The site on the Clostridia regulatory protein MarR posed a mixed chemical problem: its helices and loops presented hydrophobic side chains among lysines, a histidine and a cysteine. A binder had to cover nonpolar surface while accommodating the charged and hydrogen-bonding groups beside it. The starting binder was a nanobody, numbered here sequentially along its chain rather than by an antibody convention.

Target sequence: MLNKRQIMIELDGLFQKVVKEENCQFKELLHENITPAQFMLLKLICHKAECKAADIAQILEVSPAAATNMLERLYKNGWIERGRSEKDRRVVWLKLTPSGKELLTDVEARRIDLMLERFKNVTEEEMVFIKKIFLNVLNNMKPD

Starting design: EVQLVESGGGLVQAGGSLRLSCVASGINADKGLMAWYRQPPGNERDWVATIYRDDTVYADSVKGRFTVSRDNAKNTLYLQMNSLEPEDTATYYCWDYFFNIWGQGTLVTVSS

The two are predicted to dock like this:
Amino acid sequence: MLNKRQIMIELDGLFQKVVKEENCQFKELLHENITPAQFMLLKLICHKAECKAADIAQILEVSPAAATNMLERLYKNGWIERGRSEKDRRVVWLKLTPSGKELLTDVEARRIDLMLERFKNVTEEEMVFIKKIFLNVLNNMKPD
Amino acid sequence: EVQLVESGGGLVQAGGSLRLSCVASGINADKGLMAWYRQPPGNERDWVATIYRDDTVYADSVKGRFTVSRDNAKNTLYLQMNSLEPEDTATYYCWDYFFNIWGQGTLVTVSS
């Protein structure tokens, strides 16, 4: 039986290779009119309720100026809309437009299809087992 | 600020029912993958159920007894637990995949 340390060394190398290939293919899905960074920002705006421009800077750990520049590009492409709070005009609310929602949905669907092709020889039972392992590992990484 | 708050736990007799709530703040609960987990006393946190859009998946130990639902107007995820057994005694947690955050949990005790 291989010891756990040796197996982990091999898994570390395999994870890095899979991540590298996934990132490369993700960029190819997005080659028209959107960068990976812009797409991830659309996802954040989609998932964060009452998303504000200040939230973007904080979550991405970038300057307010950098966050503003990223958001301006999404606005110019028609993927987000923005407005100021009536209660506090310093607050800029962010929301996906219908075309922004459509783009997000289309790209995510194609990404899942690619992942399913990569996992075509993996059984559903094996996928469930992998999911269980990852969830256990994530639980061990929880911040305190 | 993103936050999950569970409620609805308590003491219940075996065979009884309980409904847990998970109120999401700062998260669009209907847009992503969310899940229920439970941690029995002195044990690891175990997966209970996942909801992604309208699709639900359950652990074998709870299938047929537990149901996940969502109220988008209240931004709230529910876990309906029926036919409870003493082995269901645990602290129940709500989890959001995208932000990888947990609630503080709500204790369910099932007495025989």
């Amino acid at each position: 039986m291989l010891n756990k340390r040796q197996i982990m060394i091999e898994l570390d190398g395999l994870f890095q290779k899979v991540v590298k290939e996934e990132n490369c293919q993700f960029k190819e899905l997005l080659h028209e009119n959107i960068t990976p960074a812009q797409f991830m920002l659309l996802k954040l705006i989609c998932h964060k309720a009452e998303c504000k421009a200040a939230d973007i800077a904080q979550i991405l750990e970038v300057s307010p100026a950098a966050a503003t520049n990223m958001l301006e590009r999404l606005y110019k492409n028609g993927w987000i809309e923005r407005g100021r709070s009536e209660k506090d005009r310093r607050v800029v609310w962010l929301k996906l437009t219908p075309s922004g929602k459509e783009l997000l949905t289309d790209v995510e669907a194609r990404r899942i299809d690619l992942m399913l092709e990569r996992f075509k020889n993996v059984t559903e039972e094996e996928m469930v087992f992998i999911k269980k392992i990852f969830l256990n590992v994530l639980n061990n990484m929880k911040p305190d | 600020e993103v936050q999950l708050v569970e409620s609805g736990g308590g003491l219940v007799q075996a065979g009884g029912s309980l409904r847990l709530s998970c109120v999401a703040s700062g998260i669009n609960a209907d847009k992503g993958l969310m899940a229920w987990y439970r941690q029995p006393p002195g044990n690891e946190r175990d997966w209970v159920a996942t909801i992604y859009r309208d699709d639900t998946v359950y652990a074998d130990s709870v299938k047929g007894r537990f149901t996940v639902s969502r109220d988008n107007a209240k931004n709230t995820l529910y876990l309906q637990m029926n036919s409870l057994e003493p082995e269901d005694t645990a602290t129940y947690y709500c989890w959001d995949y995208f932000f990888n955050i947990w609630g503080q949990g709500t204790l369910v005790t099932v007495s025989s």

All structures were modelled, and every binding outcome was predicted from the modelled interface rather than measured. Each variant was made from the working design, the best so far, and compared with it. All mutations were in the binder.

## Variant 1: position 28

Asparagine 28, in the CDR1 loop, was changed to leucine. It had hydrogen-bonded to the backbone of target Cys46, shared a backbone-to-backbone bond with His47, and rested against His47 and Ala49. Introduced into the working design, the mutation produced a large predicted loss in binding. No reliable pose emerged. Leucine's side chain cannot form hydrogen bonds, so it probably removed a polar anchor.

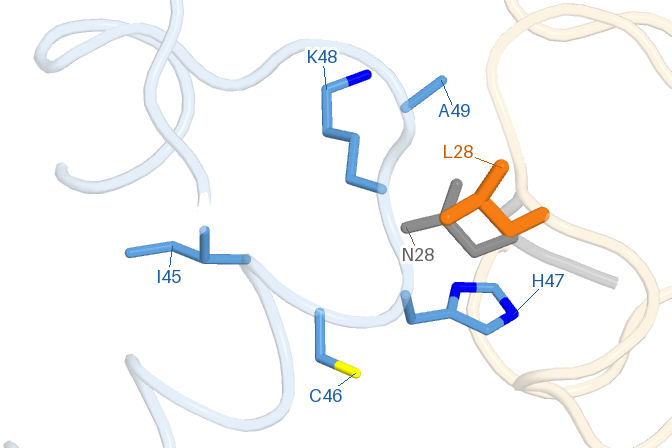
Asparagine 28 to leucine near target Cys46, His47 and Ala49, with the old side chain gray, the new one orange and target residues blue. Here and below, any dashes link polar atoms that lie close in one sampled model; the discussion ignores those that don't recur across predictions.

## Variant 2: position 99

Phenylalanine 99, which lay in CDR3 against target Leu44, His47 and Lys48, became histidine. Predicted binding fell sharply, and the complex could not be modelled with confidence. The smaller, more polar ring was probably a poor partner for leucine and the hydrocarbon stem of lysine.

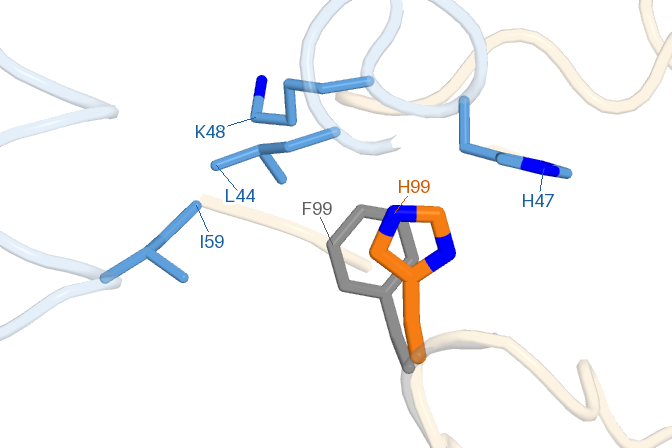
Phenylalanine 99 to histidine, overlaid on the earlier pose beside target Leu44, His47 and Lys48.

## Variant 3: positions 26 and 31

Two CDR1 mutations were combined: glycine 26 to aspartate and lysine 31 to arginine. Gly26 had formed a backbone hydrogen bond with target Ala49, and Lys31 had touched target Cys46. Relative to the working design, the variant was a roughly equivalent binder in prediction and was not kept. Both contacts persisted, consistent with a backbone bond needing no particular side chain and arginine resembling lysine.

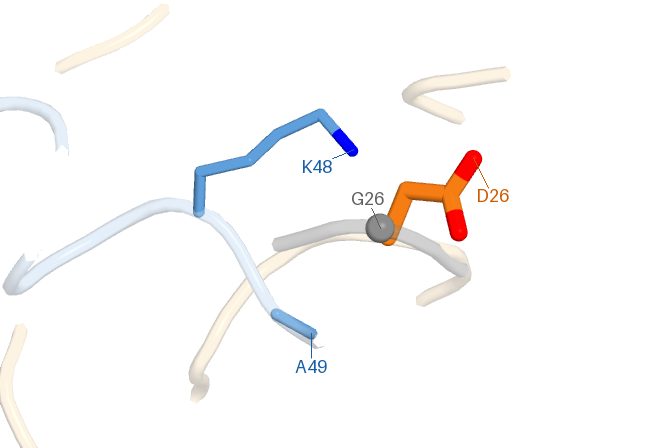
Glycine 26 to aspartate beside target Lys48 and Ala49.

## Variant 4: positions 57 and 99

Valine 57 to threonine, at a CDR2 position without stable target contact, accompanied phenylalanine 99 to tryptophan, at the ring touching target Leu44, His47 and Lys48. Incorporating the pair reduced predicted affinity. No dependable pose was obtained. The larger ring may have fitted poorly in this version of the binder, but the two effects could not be separated.

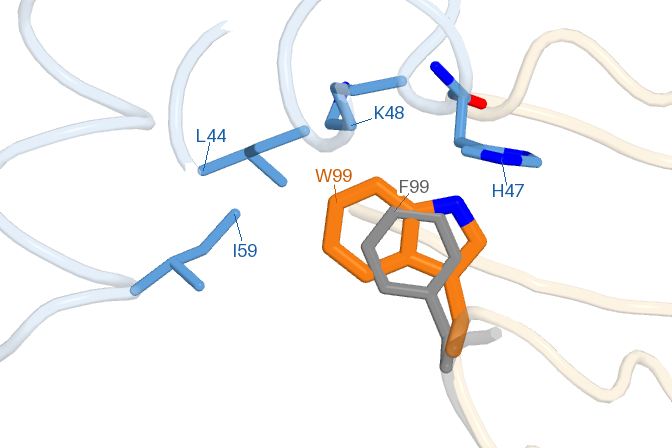
Phenylalanine 99 to tryptophan, overlaid on the earlier pose beside target Leu44, His47 and Lys48.

## Variant 5: positions 28 and 98

Asparagine 28 to aspartate was paired with phenylalanine 98 to tyrosine. Asn28 had hydrogen-bonded to target Cys46 and His47, while Phe98, in CDR3, had pressed against target Lys43, Leu44 and His47. In the model, the pair left the binder far worse at binding, with no trustworthy pose. Aspartate lacks asparagine's side-chain hydrogen-bond donor, and tyrosine adds a hydroxyl that is costly to bury; either could have been responsible.

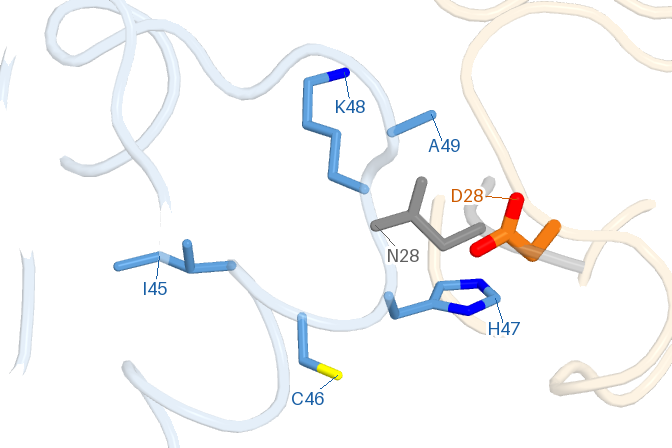
Asparagine 28 to aspartate near target Cys46, His47 and Ala49.

## Variant 6: position 99

Phenylalanine 99 to tyrosine added a hydroxyl to the ring lying on target Leu44, His47 and Lys48. The mutation was predicted to be a major setback, and the binder's placement became uncertain. The ring tip may have lacked room or a partner for a hydroxyl.

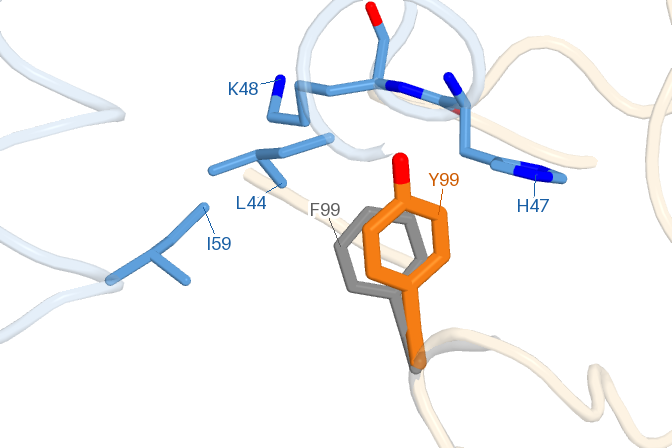
Phenylalanine 99 to tyrosine, overlaid on the earlier pose beside target Leu44, His47 and Lys48.

## Variant 7: positions 27 and 31

Isoleucine 27 to valine shortened a CDR1 residue that grazed target His47 and Ala49, and lysine 31 to glutamate reversed the charge against target Cys46. Together they produced no net change in predicted binding and were set aside. Both residues kept those contacts. Glu31 gained a salt bridge to target Lys101, but the bridge from binder Arg53 to target Glu108 disappeared, possibly offsetting it.

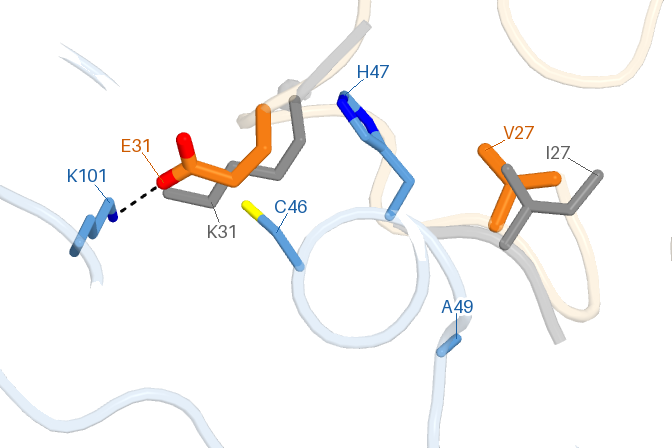
Lysine 31 to glutamate and isoleucine 27 to valine near target Cys46, His47, Ala49 and Lys101.

## Variant 8: position 26

Glycine 26, whose backbone bonded to that of target Ala49, became proline. Computed binding dropped steeply, and no convincing pose remained. Proline lacks a backbone NH and restricts loop geometry, which could explain why it differed from the tolerated aspartate.

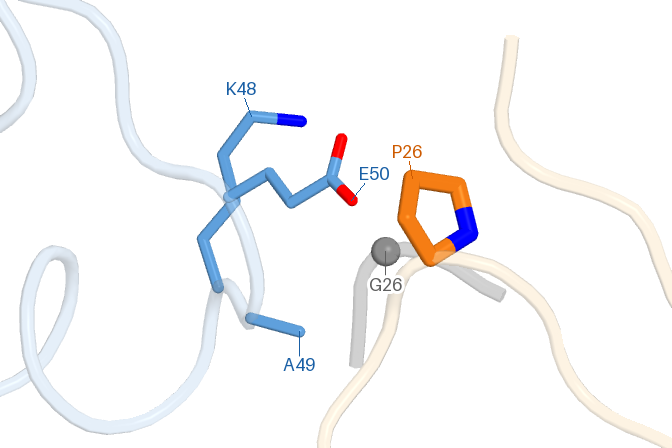
Glycine 26 to proline beside target Lys48, Ala49 and Glu50.

## Variant 9: position 99

Phenylalanine 99 to glycine removed the side chain that met target Leu44, His47 and Lys48. Relative to the working design, this gave a much poorer predicted binder with no well-defined pose. Glycine presumably left the patch uncovered and may also have loosened CDR3.

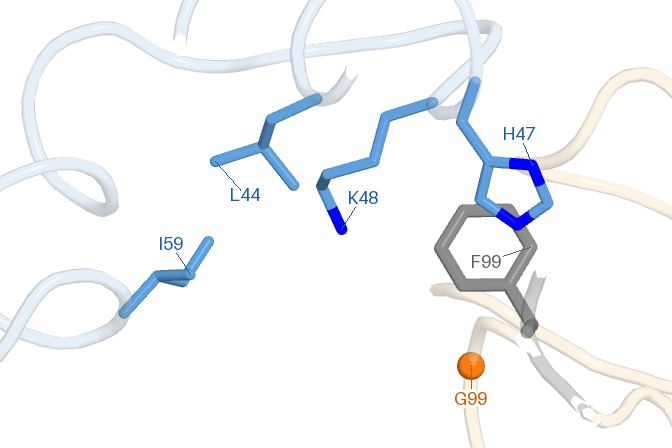
Phenylalanine 99 to glycine near target Leu44, His47 and Lys48.

## Variant 10: position 31

Lysine 31, in contact with target Cys46, was changed to histidine. Incorporating it did not appreciably alter predicted affinity, so the working design stood. His31 still touched Cys46, while binder Val2 lost contact with target Lys48. A positive charge at position 31 seemed dispensable.

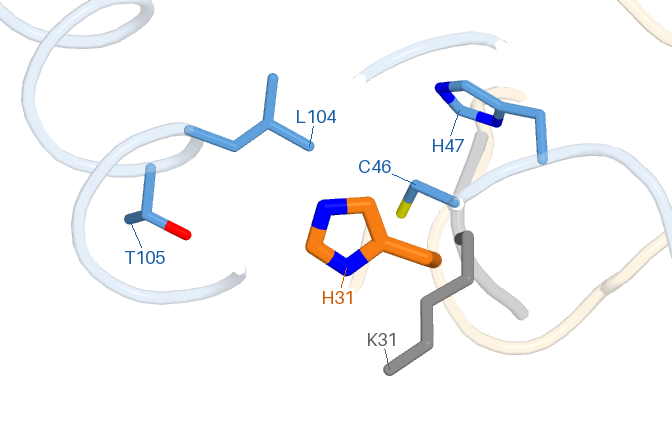
Lysine 31 to histidine near target Cys46, His47, Leu104 and Thr105.

## Variant 11: positions 31 and 57

Lysine 31 to tryptophan was combined with valine 57 to threonine. Lys31 had touched only target Cys46, and Val57 had no lasting target contact. In the model, the pair left the binder better at binding, and the variant became the working design. Trp31 spread across target Cys46, His47, Lys101 and Leu104; Thr57 made no regular contact, and binder Val2 left target Lys48. The broad indole ring plausibly covered surface that lysine, arginine, glutamate and histidine had not, although neither mutation was tested alone.

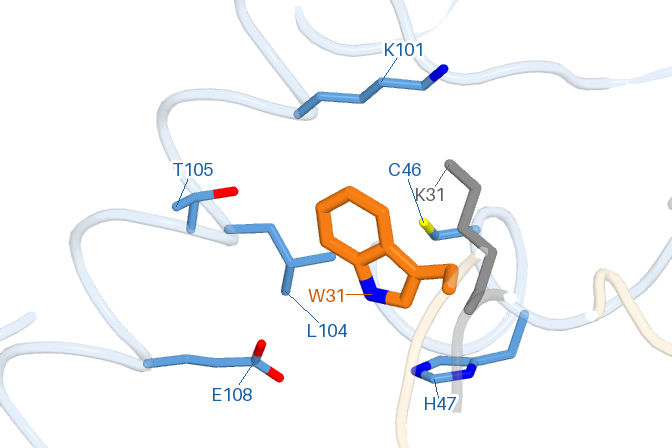
Lysine 31 to tryptophan near target Cys46, His47, Lys101 and Leu104.

## Variant 12: positions 97 and 99

Both mutations lay in CDR3: tyrosine 97 to asparagine and phenylalanine 99 to tryptophan. Tyr97 had no consistent target contact, whereas Phe99 lay on target Leu44, His47 and Lys48. The pair was a predicted improvement and was carried forward. Trp99 retained those contacts and added a hydrogen bond to the His47 backbone, presumably through its indole NH; Asn97 did not engage the target. Because tryptophan had also appeared in the unfavorable variant 4, any benefit probably depended on Asn97, Trp31 or both.

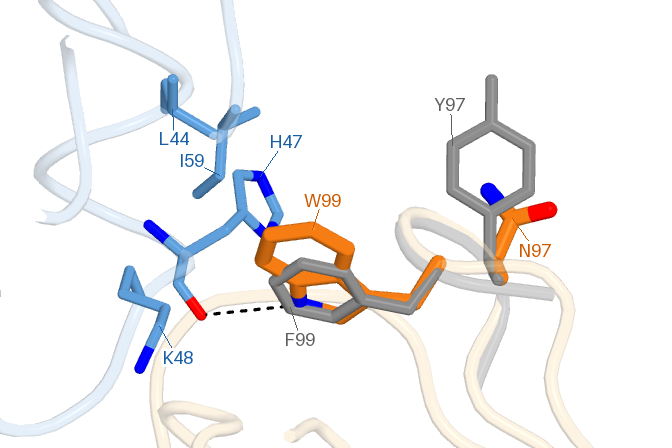
Phenylalanine 99 to tryptophan and tyrosine 97 to asparagine near target Leu44, His47 and Lys48.

## Variant 13: positions 53 and 98

Arginine 53 to histidine, in CDR2, was paired with phenylalanine 98 to histidine. Arg53 had formed a salt bridge with target Glu108, and Phe98 had covered target Lys43, Leu44 and His47. Introduced into the working design, the mutations produced a loss in predicted binding. His53 made no stable contact, and His98 kept Lys43 and His47 but lost Leu44. The missing bridge, the reduced nonpolar coverage or both may have contributed.

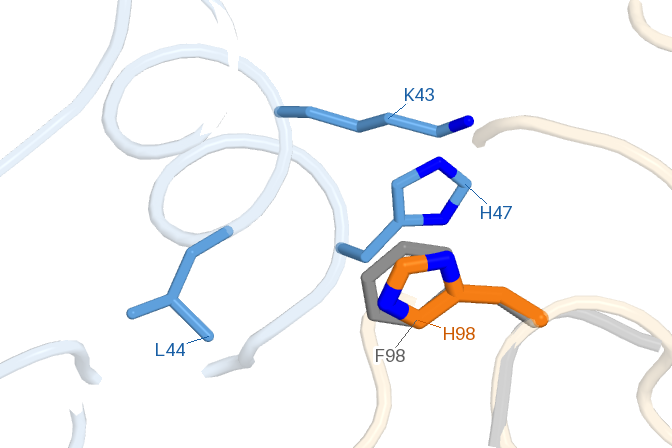
Phenylalanine 98 to histidine beside target Lys43, Leu44 and His47.

## Variant 14: position 100

Asparagine 100, a CDR3 residue that brushed target Leu135 and Leu138, became isoleucine. Predicted binding stayed about level, and the mutation was not retained. Ile100 only skimmed Leu138, suggesting that the position was too peripheral for added hydrophobicity to matter.

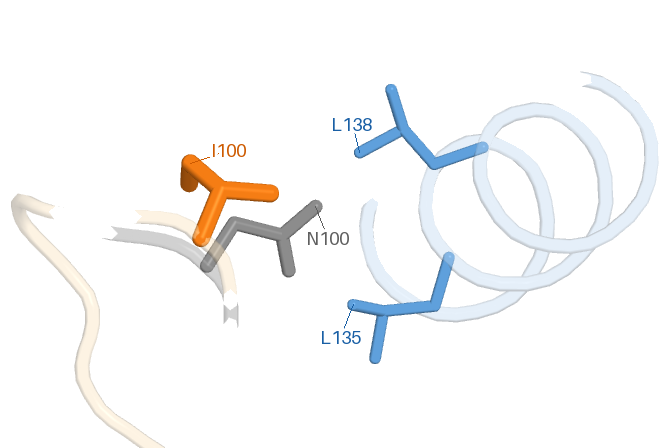
Asparagine 100 to isoleucine near target Leu135 and Leu138.

## Variant 15: positions 99 and 100

Tryptophan 99 to glutamate was combined with asparagine 100 to isoleucine. Trp99 had contacted target Leu44, His47 and Lys48 and bonded to the His47 backbone; Asn100 had lightly touched target Leu135 and Leu138. Relative to the working design, the variant was a poorer predicted binder. Glu99 held no steady contact despite the nearby lysine, and Ile100 again grazed Leu138. Since isoleucine alone had been neutral, the loss of the ring was the likely cause.

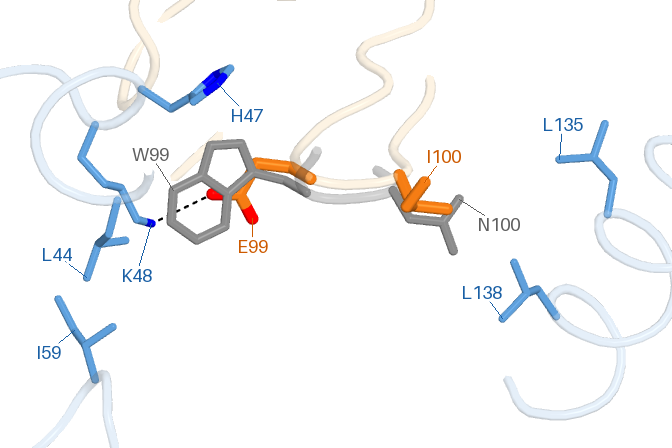
Tryptophan 99 to glutamate and asparagine 100 to isoleucine near target Leu44, His47, Lys48, Leu135 and Leu138.

## Variant 16: position 95

Tryptophan 95, which sat at the base of CDR3 against target Leu135, was changed to tyrosine. Incorporating it raised predicted affinity, and the variant became the working design. Tyr95 touched the same leucine, so the contacts did not explain the gain. The smaller ring may simply have fitted more comfortably.

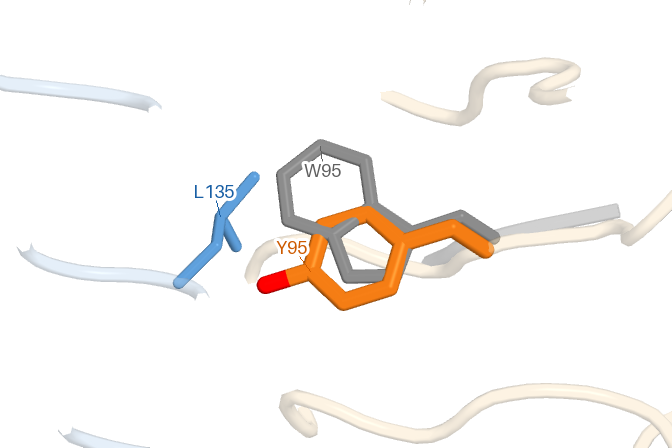
Tryptophan 95 to tyrosine beside target Leu135.

## Variant 17: position 98

Phenylalanine 98, by then contacting target Met40, Lys43, Leu44 and His47, became leucine. In the model, this left the binder far worse at binding. Leu98 reached only His47, and binder Trp99 lost its hydrogen bond to that residue's backbone. New contacts from binder Ile27 and Asp96 to target His47, and from binder Asn28 to target Ala49, did not compensate. Hydrophobicity alone seemed insufficient without the reach and flat shape of the phenyl ring.

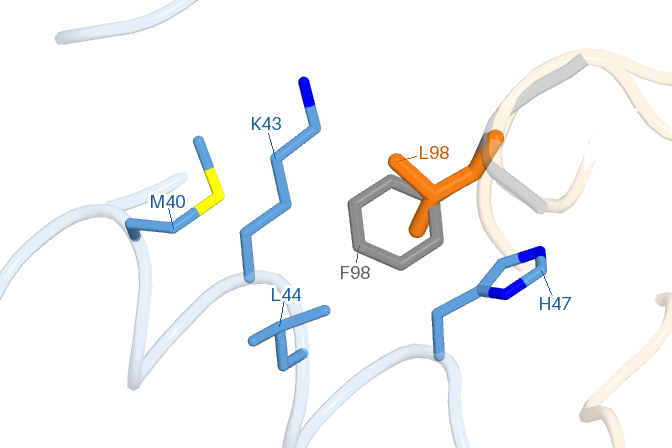
Phenylalanine 98 to leucine beside target Met40, Lys43, Leu44 and His47.

## Variant 18: position 28

Asparagine 28 to glycine removed the side chain from a residue that hydrogen-bonded to the backbones of target Cys46 and His47 and rested on His47. The mutation was a predicted setback. Gly28 preserved only the backbone bond to His47, and binder Trp31 also lost contact with that histidine. As with the leucine and aspartate variants, the result suggested that the asparagine amide helped seat CDR1.

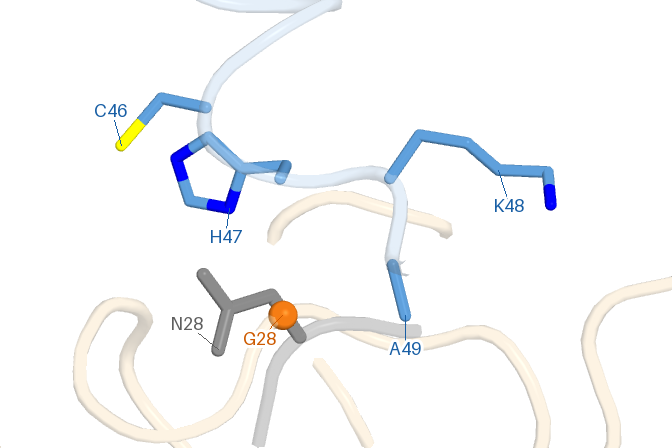
Asparagine 28 to glycine near target Cys46, His47 and Ala49.

## The final design

The best design was variant 16, which had a confidently modelled interface and was predicted to bind far better than the starting nanobody. It carried lysine 31 to tryptophan, valine 57 to threonine, tryptophan 95 to tyrosine, tyrosine 97 to asparagine and phenylalanine 99 to tryptophan.

Final sequence: EVQLVESGGGLVQAGGSLRLSCVASGINADWGLMAWYRQPPGNERDWVATIYRDDTTYADSVKGRFTVSRDNAKNTLYLQMNSLEPEDTATYYCYDNFWNIWGQGTLVTVSS

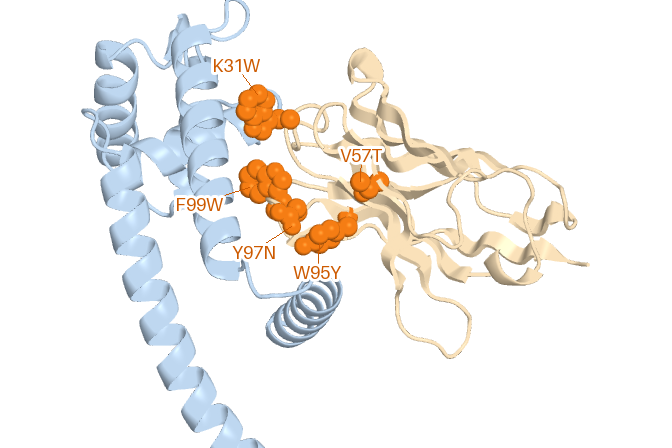
The whole final complex, with the target pale blue, the binder pale orange and side chains differing from the start as orange spheres.

## What the target required

The predictions favored a binder that surrounded target His47 with aromatic rings and hydrogen-bonded to the nearby backbone. In CDR3, Phe98 covered target Met40, Lys43, Leu44 and His47, while position 99 needed a largely nonpolar aromatic against Leu44, His47 and Lys48. Tryptophan was favored there only in the company of Trp31 and Asn97. In CDR1, the predictions favored Asn28 as a polar anchor to the target Cys46 backbone, a residue at 26 able to keep the backbone bond to target Ala49, and Trp31, introduced with Thr57, against target Cys46, His47 and Leu104.

At a second patch, binder Tyr37 and Tyr95 met target Leu135, with tyrosine preferred over tryptophan at 95, and binder Glu44 formed a salt bridge with target Lys132. Positions 37 and 44 were never varied.

The predictions disfavored proline at 26, leucine or glycine at 28, leucine at 98, and histidine, tyrosine, glycine or glutamate at 99. Aspartate at 28, histidine at 53, and tyrosine or histidine at 98 were suspect but appeared only in pairs. Changing the charge at 31 or adding hydrophobicity at 100 brought no predicted benefit.